# Shaping a minibinder for the copper chaperone PCu(A)C

Our target is the copper chaperone PCu(A)C from Xanthomonas.

Target sequence: MVAASAVKPVACVPQWRDGWVRLPPSPAMPMAAGFGRLHNPCAHTLTVVSARSPAFAEVSLHETTLRAGVSRMREVDALPLAPGNDALLQPGGLHLMLMQPTQPLREGVRLPVTFVLDDGRQVQAELQVRAGKP

Starting binder sequence: QNEVIDQILFNAYLARDKFKKGSTRIMEVEFRNKNGIRIKARATVYRKKDGSFEILTLKVRILKQ

This is the structural model for those sequences.
Amino acid sequence: MVAASAVKPVACVPQWRDGWVRLPPSPAMPMAAGFGRLHNPCAHTLTVVSARSPAFAEVSLHETTLRAGVSRMREVDALPLAPGNDALLQPGGLHLMLMQPTQPLREGVRLPVTFVLDDGRQVQAELQVRAGKP
Amino acid sequence: QNEVIDQILFNAYLARDKFKKGSTRIMEVEFRNKNGIRIKARATVYRKKDGSFEILTLKVRILKQ
Repeated sequence: MVAASAVKPVACVPQWRDGWVRLPPSPAMPMAAGFGRLHNPCAHTLTVVSARSPAFAEVSLHETTLRAGVSRMREVDALPLAPGNDALLQPGGLHLMLMQPTQPLREGVRLPVTFVLDDGRQVQAELQVRAGKP
Repeated sequence: QNEVIDQILFNAYLARDKFKKGSTRIMEVEFRNKNGIRIKARATVYRKKDGSFEILTLKVRILKQ
């Protein structure tokens, strides 16, 4: 059925989907991790350089790699997305570090997040809080 | 509150599905602290039988901008 509202495509920007937050193991840990998928539907590279959310004092993009028995996690200054490609933010890989929540993080809550491109454009997105594993 | 310890332990928690209980893993983190200073830390982390984590060694360095 085409009764769903007509979607007006925004100018060619990254598309975000399946956003979620993994809670810390206890409230005493003042951070959470954000996951989801960024897709570049454009014919040229799009580059994400930062993210922000009013739900956190700071948001940054981090990547975990495992090489030769060493787990390295470091801040990523820029995330290029080649044409037609996805960046998958997932546990054990690329993720958002969500530092110092400004509000309680309860399972099911939807939190806004804004991605910023290297050309200054901003992309509105959403994360849904999930329960953390013990 | 020690931001470095929190970063190390949270990252161990995020990677726990691939972090065998009773083993150790070297973990390195690089992040900006609340004052905007880039910090690199390297830790040996032990995963206890109960699934919790213990930092055995920790070396911290401030990175030059």

Every structure and effect we discuss is computationally predicted rather than measured.

## The helix face

We begin with F10M, in the binder's helix, where phenylalanine lies against target M29, M31, A32, A33 and M97. Predicted binding improves, and this becomes our working design. Methionine keeps all those partners except M29, and binder D6 and Q7 gain contacts nearby. A flexible side chain probably settles into this methionine-rich patch more easily than a rigid ring.

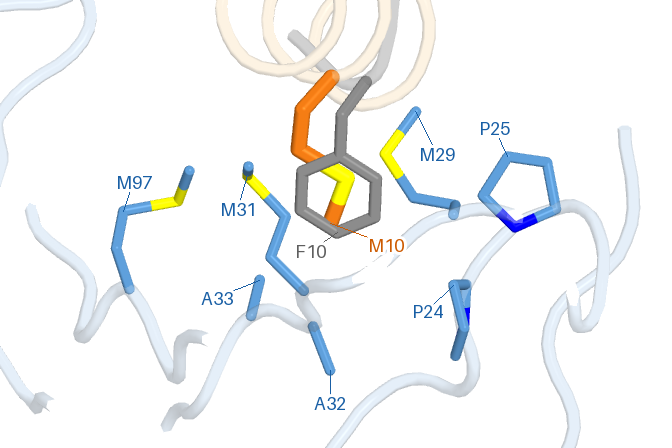
F10M near target M29, M31 and M97, with the old side chain gray, the new one orange and target residues blue. Each close-up shows one of several predicted models, with close polar atoms joined by dashes; only those that persist from model to model count as bonds in the text.

Next door, N11H replaces an asparagine that hydrogen-bonds to target S71 and touches M73. This form is expected to grip just as tightly, so we leave it aside. Histidine adds target T64 and preserves the hydrogen bonds, which may be what matters.

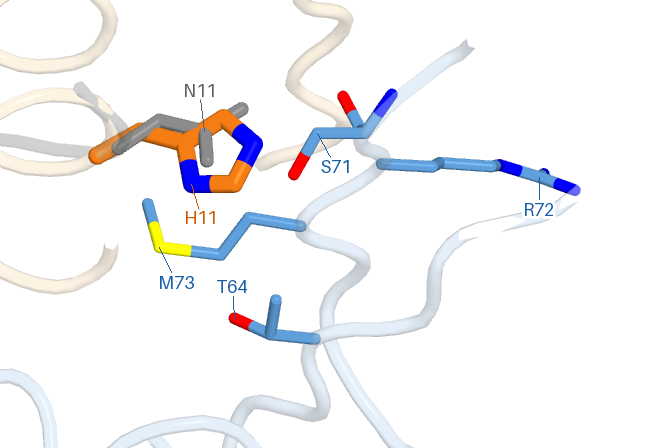
N11H beside target T64, S71 and M73.

Now we pair M10Q with M27F. Binder M10 sits in the hydrophobic patch, while M27, on the first strand, touches target S71. The computed verdict is strongly detrimental. Phenylalanine keeps the S71 contact, but glutamine loses target A32 and A33. A polar amide may suit that patch poorly, though this candidate cannot separate the mutations.

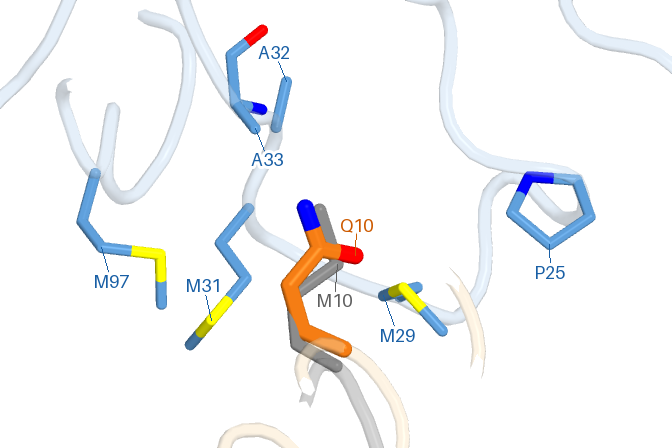
M10Q with target M31, A32, A33 and M97.

What about Q7R together with N11H? The glutamine rests on target M31, and the asparagine bonds to target S71. Modelled binding improves, and both mutations join the working design. Arginine extends to target M99, while histidine keeps a hydrogen bond to S71 and adds R72. Since N11H alone was neutral, the longer reach at position 7 probably helps, perhaps in concert with histidine.

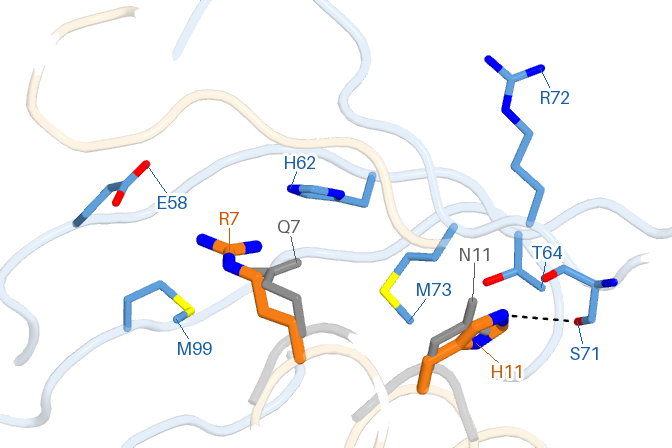
Q7R and N11H with target S71, R72, M73 and M99.

## The amino terminus and the paired strand

Q1R and F31H change a terminal residue with no steady partner and a strand residue that grazes target H62 and E75. The predicted grip is just as tight, and we keep neither. Arginine touches target A28 and M29 and bonds to the A28 backbone, but contacts from a floppy end may be worth little. Histidine stays marginal.

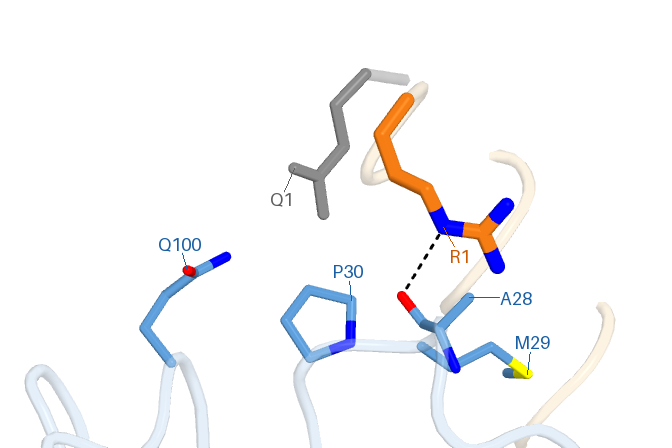
Q1R near target A28, M29 and P30.

E30R reverses a charge. The glutamate forms a salt bridge with target R72, leans on R74, and pairs its backbone with M73 and E75. The modelled verdict is inconsequential, so E30 stays. Arginine loses the bridge and the E75 pairing and sits near the like-charged target R74. Binder E28 now bridges to both target arginines, possibly compensating.

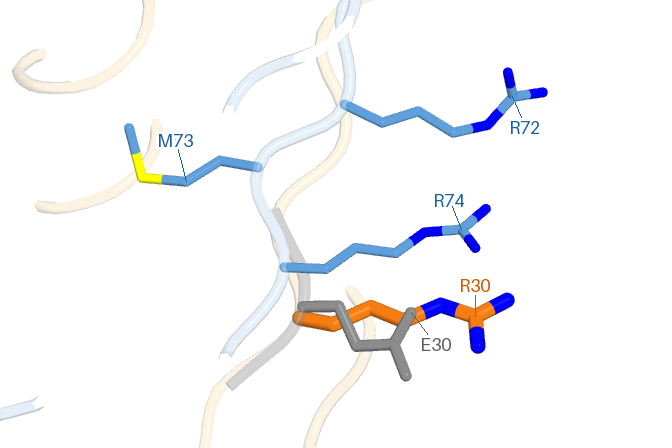
E30R opposite target R72, M73 and R74.

Early in the helix, E3S shortens a residue that only brushes target M99. Predicted binding remains comparable, and we retain E3. Serine has no steady partner, but there was apparently little to lose.

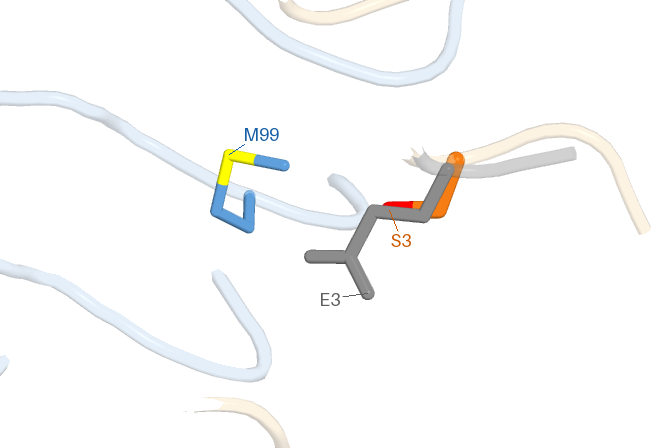
E3S near target M99.

## The hydrophobic patch and its surroundings

Consider M10V with L14V. In the working design, M10 touches target P24, M29, M31 and A32, and L14 touches target R22 and A33. This form is predicted to grip far less tightly. Binder V10 loses target P24 and A32 while gaining M97; binder V14 meets target A33 and F35 and makes a backbone hydrogen bond to R22. Short, branched valines may fill the patch poorly and also disfavor a helix, but we cannot blame either alone.

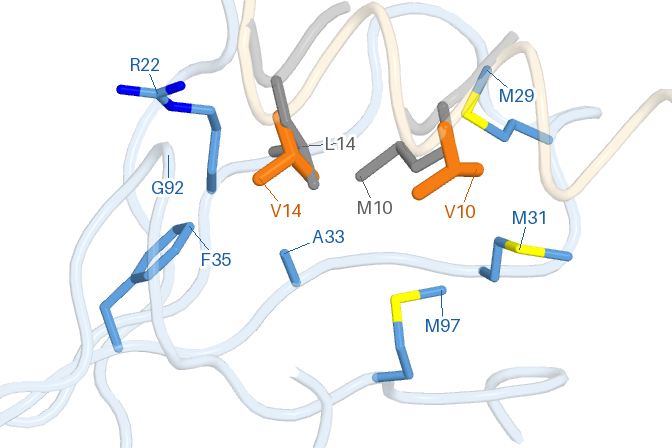
M10V and L14V with target R22, M31, A33, F35 and M97.

On the strand, I26S and E28I alter residues whose backbones pair with target S71 and, for E28, also M73. Both touch target V70, and E28 reaches target R72. The computed effect is inconsequential, and neither is adopted. All those contacts survive, suggesting that this stretch relies mainly on its backbone.

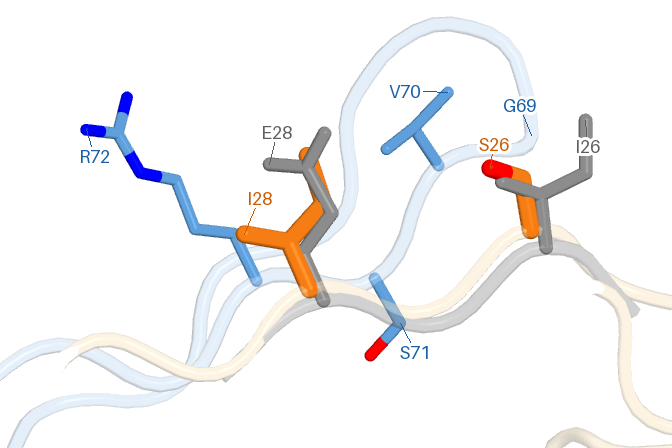
I26S and E28I along target V70, S71 and R72.

D6N removes a charge from a helix residue lying against target M29 and M31. Expected binding remains comparable, so D6 stays. Asparagine touches the same two methionines, which presumably care little about that charge.

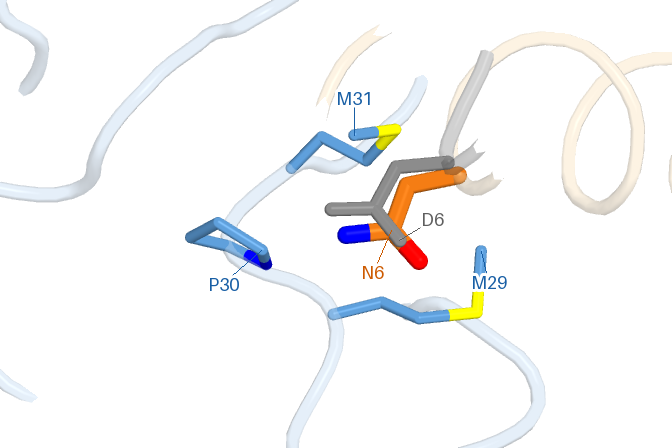
D6N beside target M29, P30 and M31.

With E3I we return to the glutamate that skims target M99. This form holds on just as tightly in the prediction and is set aside. Isoleucine does settle against M99, but an extra hydrophobic contact at this edge seems to add little.

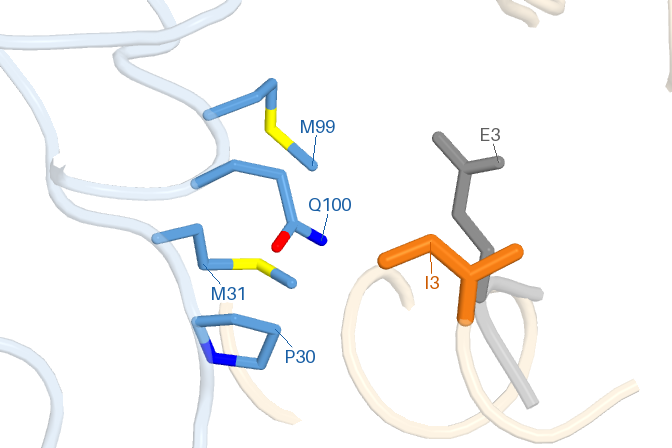
E3I near target M31 and M99.

## Around the target's exposed strand

E30F puts a ring in place of the glutamate that bridges to target R72 and pairs with M73 and E75. The predicted verdict is inconsequential, and we keep E30. Phenylalanine lies against target R72 and R74 and retains the M73 backbone bond. Binder E28 again picks up the salt bridge, which may cushion the change.

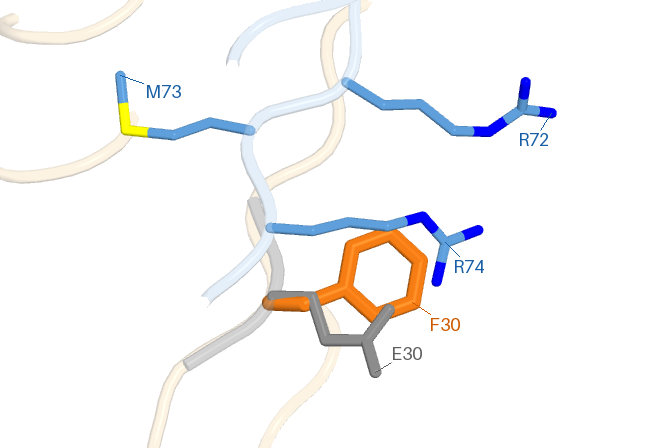
E30F opposite target R72, M73 and R74.

H11L replaces the histidine that hydrogen-bonds to target S71 and touches R72 and M73. Modelled binding deteriorates, so histidine stays. Leucine touches all three, plus target T64, but its side chain cannot hydrogen-bond. Asparagine and histidine both can, so that polar link is the likely difference.

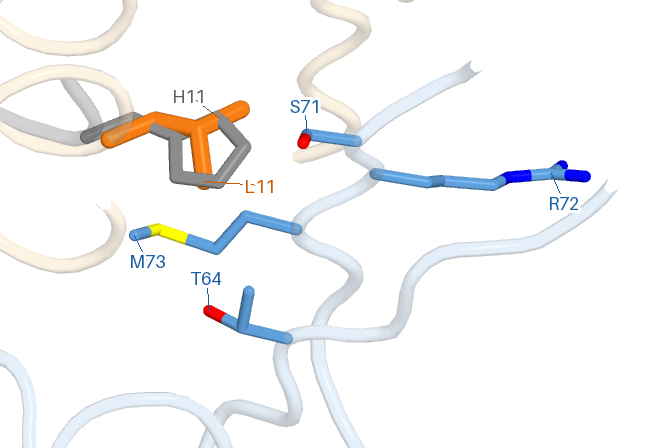
H11L with target T64, S71, R72 and M73.

R7Y exchanges the arginine lying across target M31 and M99. We get an equally tight predicted grip, and R7 remains. Tyrosine contacts target M73, M97 and M99, suggesting that reaching the methionines matters more here than positive charge.

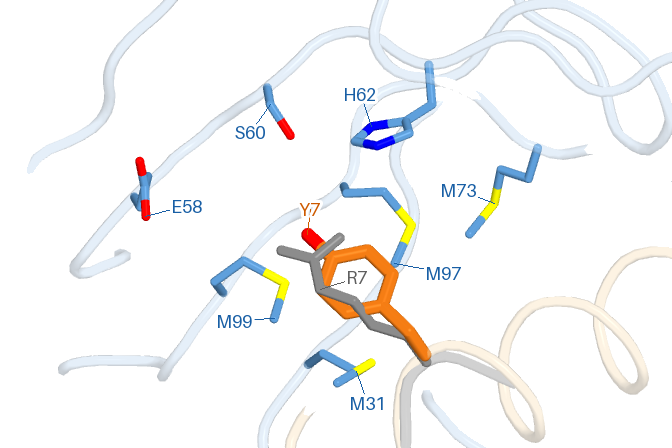
R7Y among target M31, M73, M97 and M99.

Now combine R7Y with M10Q, changing both that arginine and the methionine on target P24, M29, M31 and A32. The computed verdict is heavily detrimental. Tyrosine touches four target methionines, but glutamine reaches only M31 and M97. Because R7Y alone was tolerated, M10Q is the likely culprit, plausibly because it puts an amide in an oily patch.

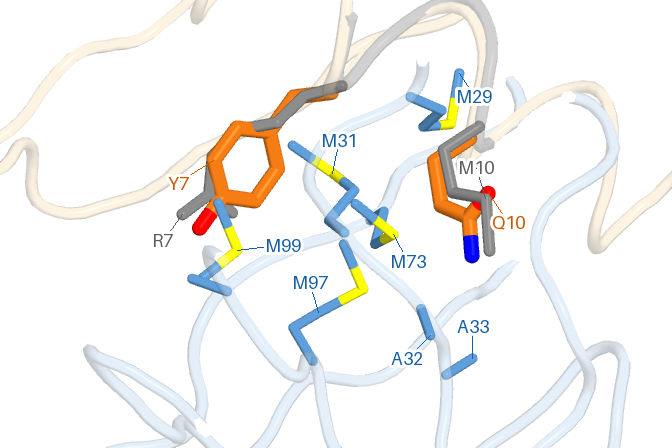
R7Y and M10Q with target M31, A32, M73, M97 and M99.

V29T adds a hydroxyl at a strand position that hardly meets target M73. Predicted binding improves, and the mutation enters the working design. Threonine itself still only grazes M73. Elsewhere, binder K18 and R25 gain contact with target L66, and R25 with target S71, while binder E30 and R32 lose some polar links. The strand may shift slightly, but the contacts do not clearly explain the gain.

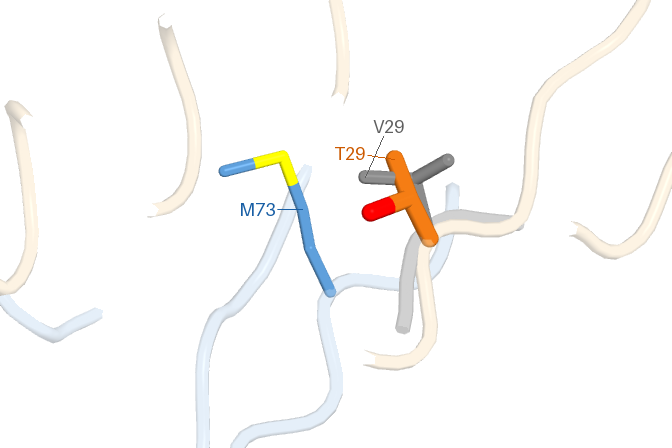
V29T next to target M73.

## The middle of the helix

L14F enlarges the leucine now resting on target A33. This form is expected to grip much less tightly, so we keep leucine. The ring actually touches more of the target: R22, A32, A33 and M97. Meanwhile, binder M27 loses target S71, and binder R32 loses its salt bridge to target E75. The extra bulk may disturb how the binder sits.

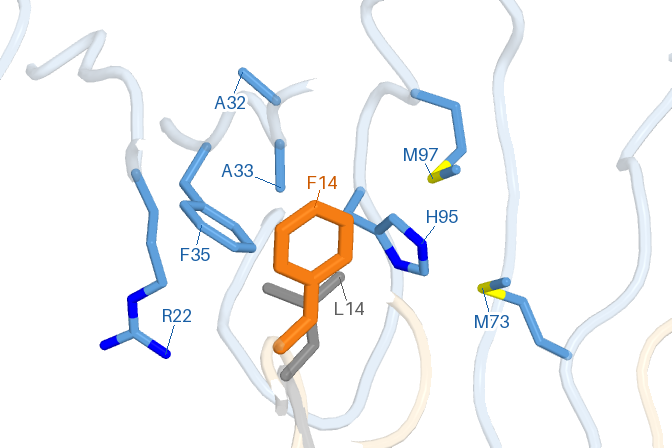
L14F with target R22, A32, A33 and M97.

L9F makes the same exchange at a leucine that just brushes target M29. The modelled effect is inconsequential, and L9 stays. Phenylalanine scarcely reaches M29 either, so this position probably lies outside the closely fitted surface.

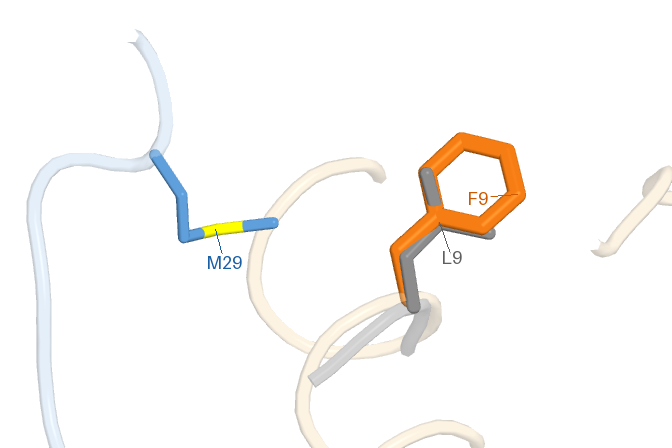
L9F near target M29.

## The whole interface

Our best design carries F10M, Q7R, N11H and V29T, and its predicted binding is far better than that of the starting binder.

Final sequence: QNEVIDRILMHAYLARDKFKKGSTRIMETEFRNKNGIRIKARATVYRKKDGSFEILTLKVRILKQ

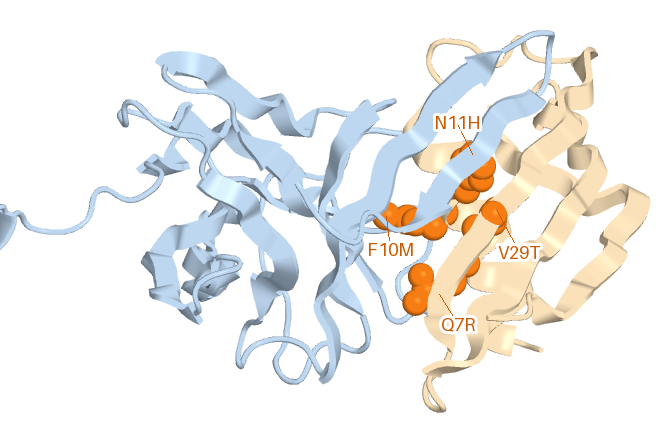
The final complex, with the target pale blue, the binder pale orange and the side chains that differ from the start as orange spheres.

So what does this target want? The predictions favor a helix covering its methionine-rich patch, alongside a strand whose positions 26, 28 and 30 pair with the backbone of target S71 and M73. On the binder's helix, they favor flexible, hydrophobic methionine at 10, a large side chain at 7 that reaches target M99, a hydrogen-bonding partner for target S71 at 11, and medium-sized leucine at 14. Binder Y13 also lies against target R22, P24 and P25, although no candidate tests it.

On the binder's strand, threonine is favored over valine at 29 for reasons that remain unclear, while the side chains at 26, 28 and 30 tolerate the changes tried. So do binder positions 1, 3, 6, 9 and 31. The predictions steer us away from glutamine at 10, paired valines at 10 and 14, a purely hydrophobic residue at 11, and a bulky ring at 14, even when a substitution brings more of the target within reach.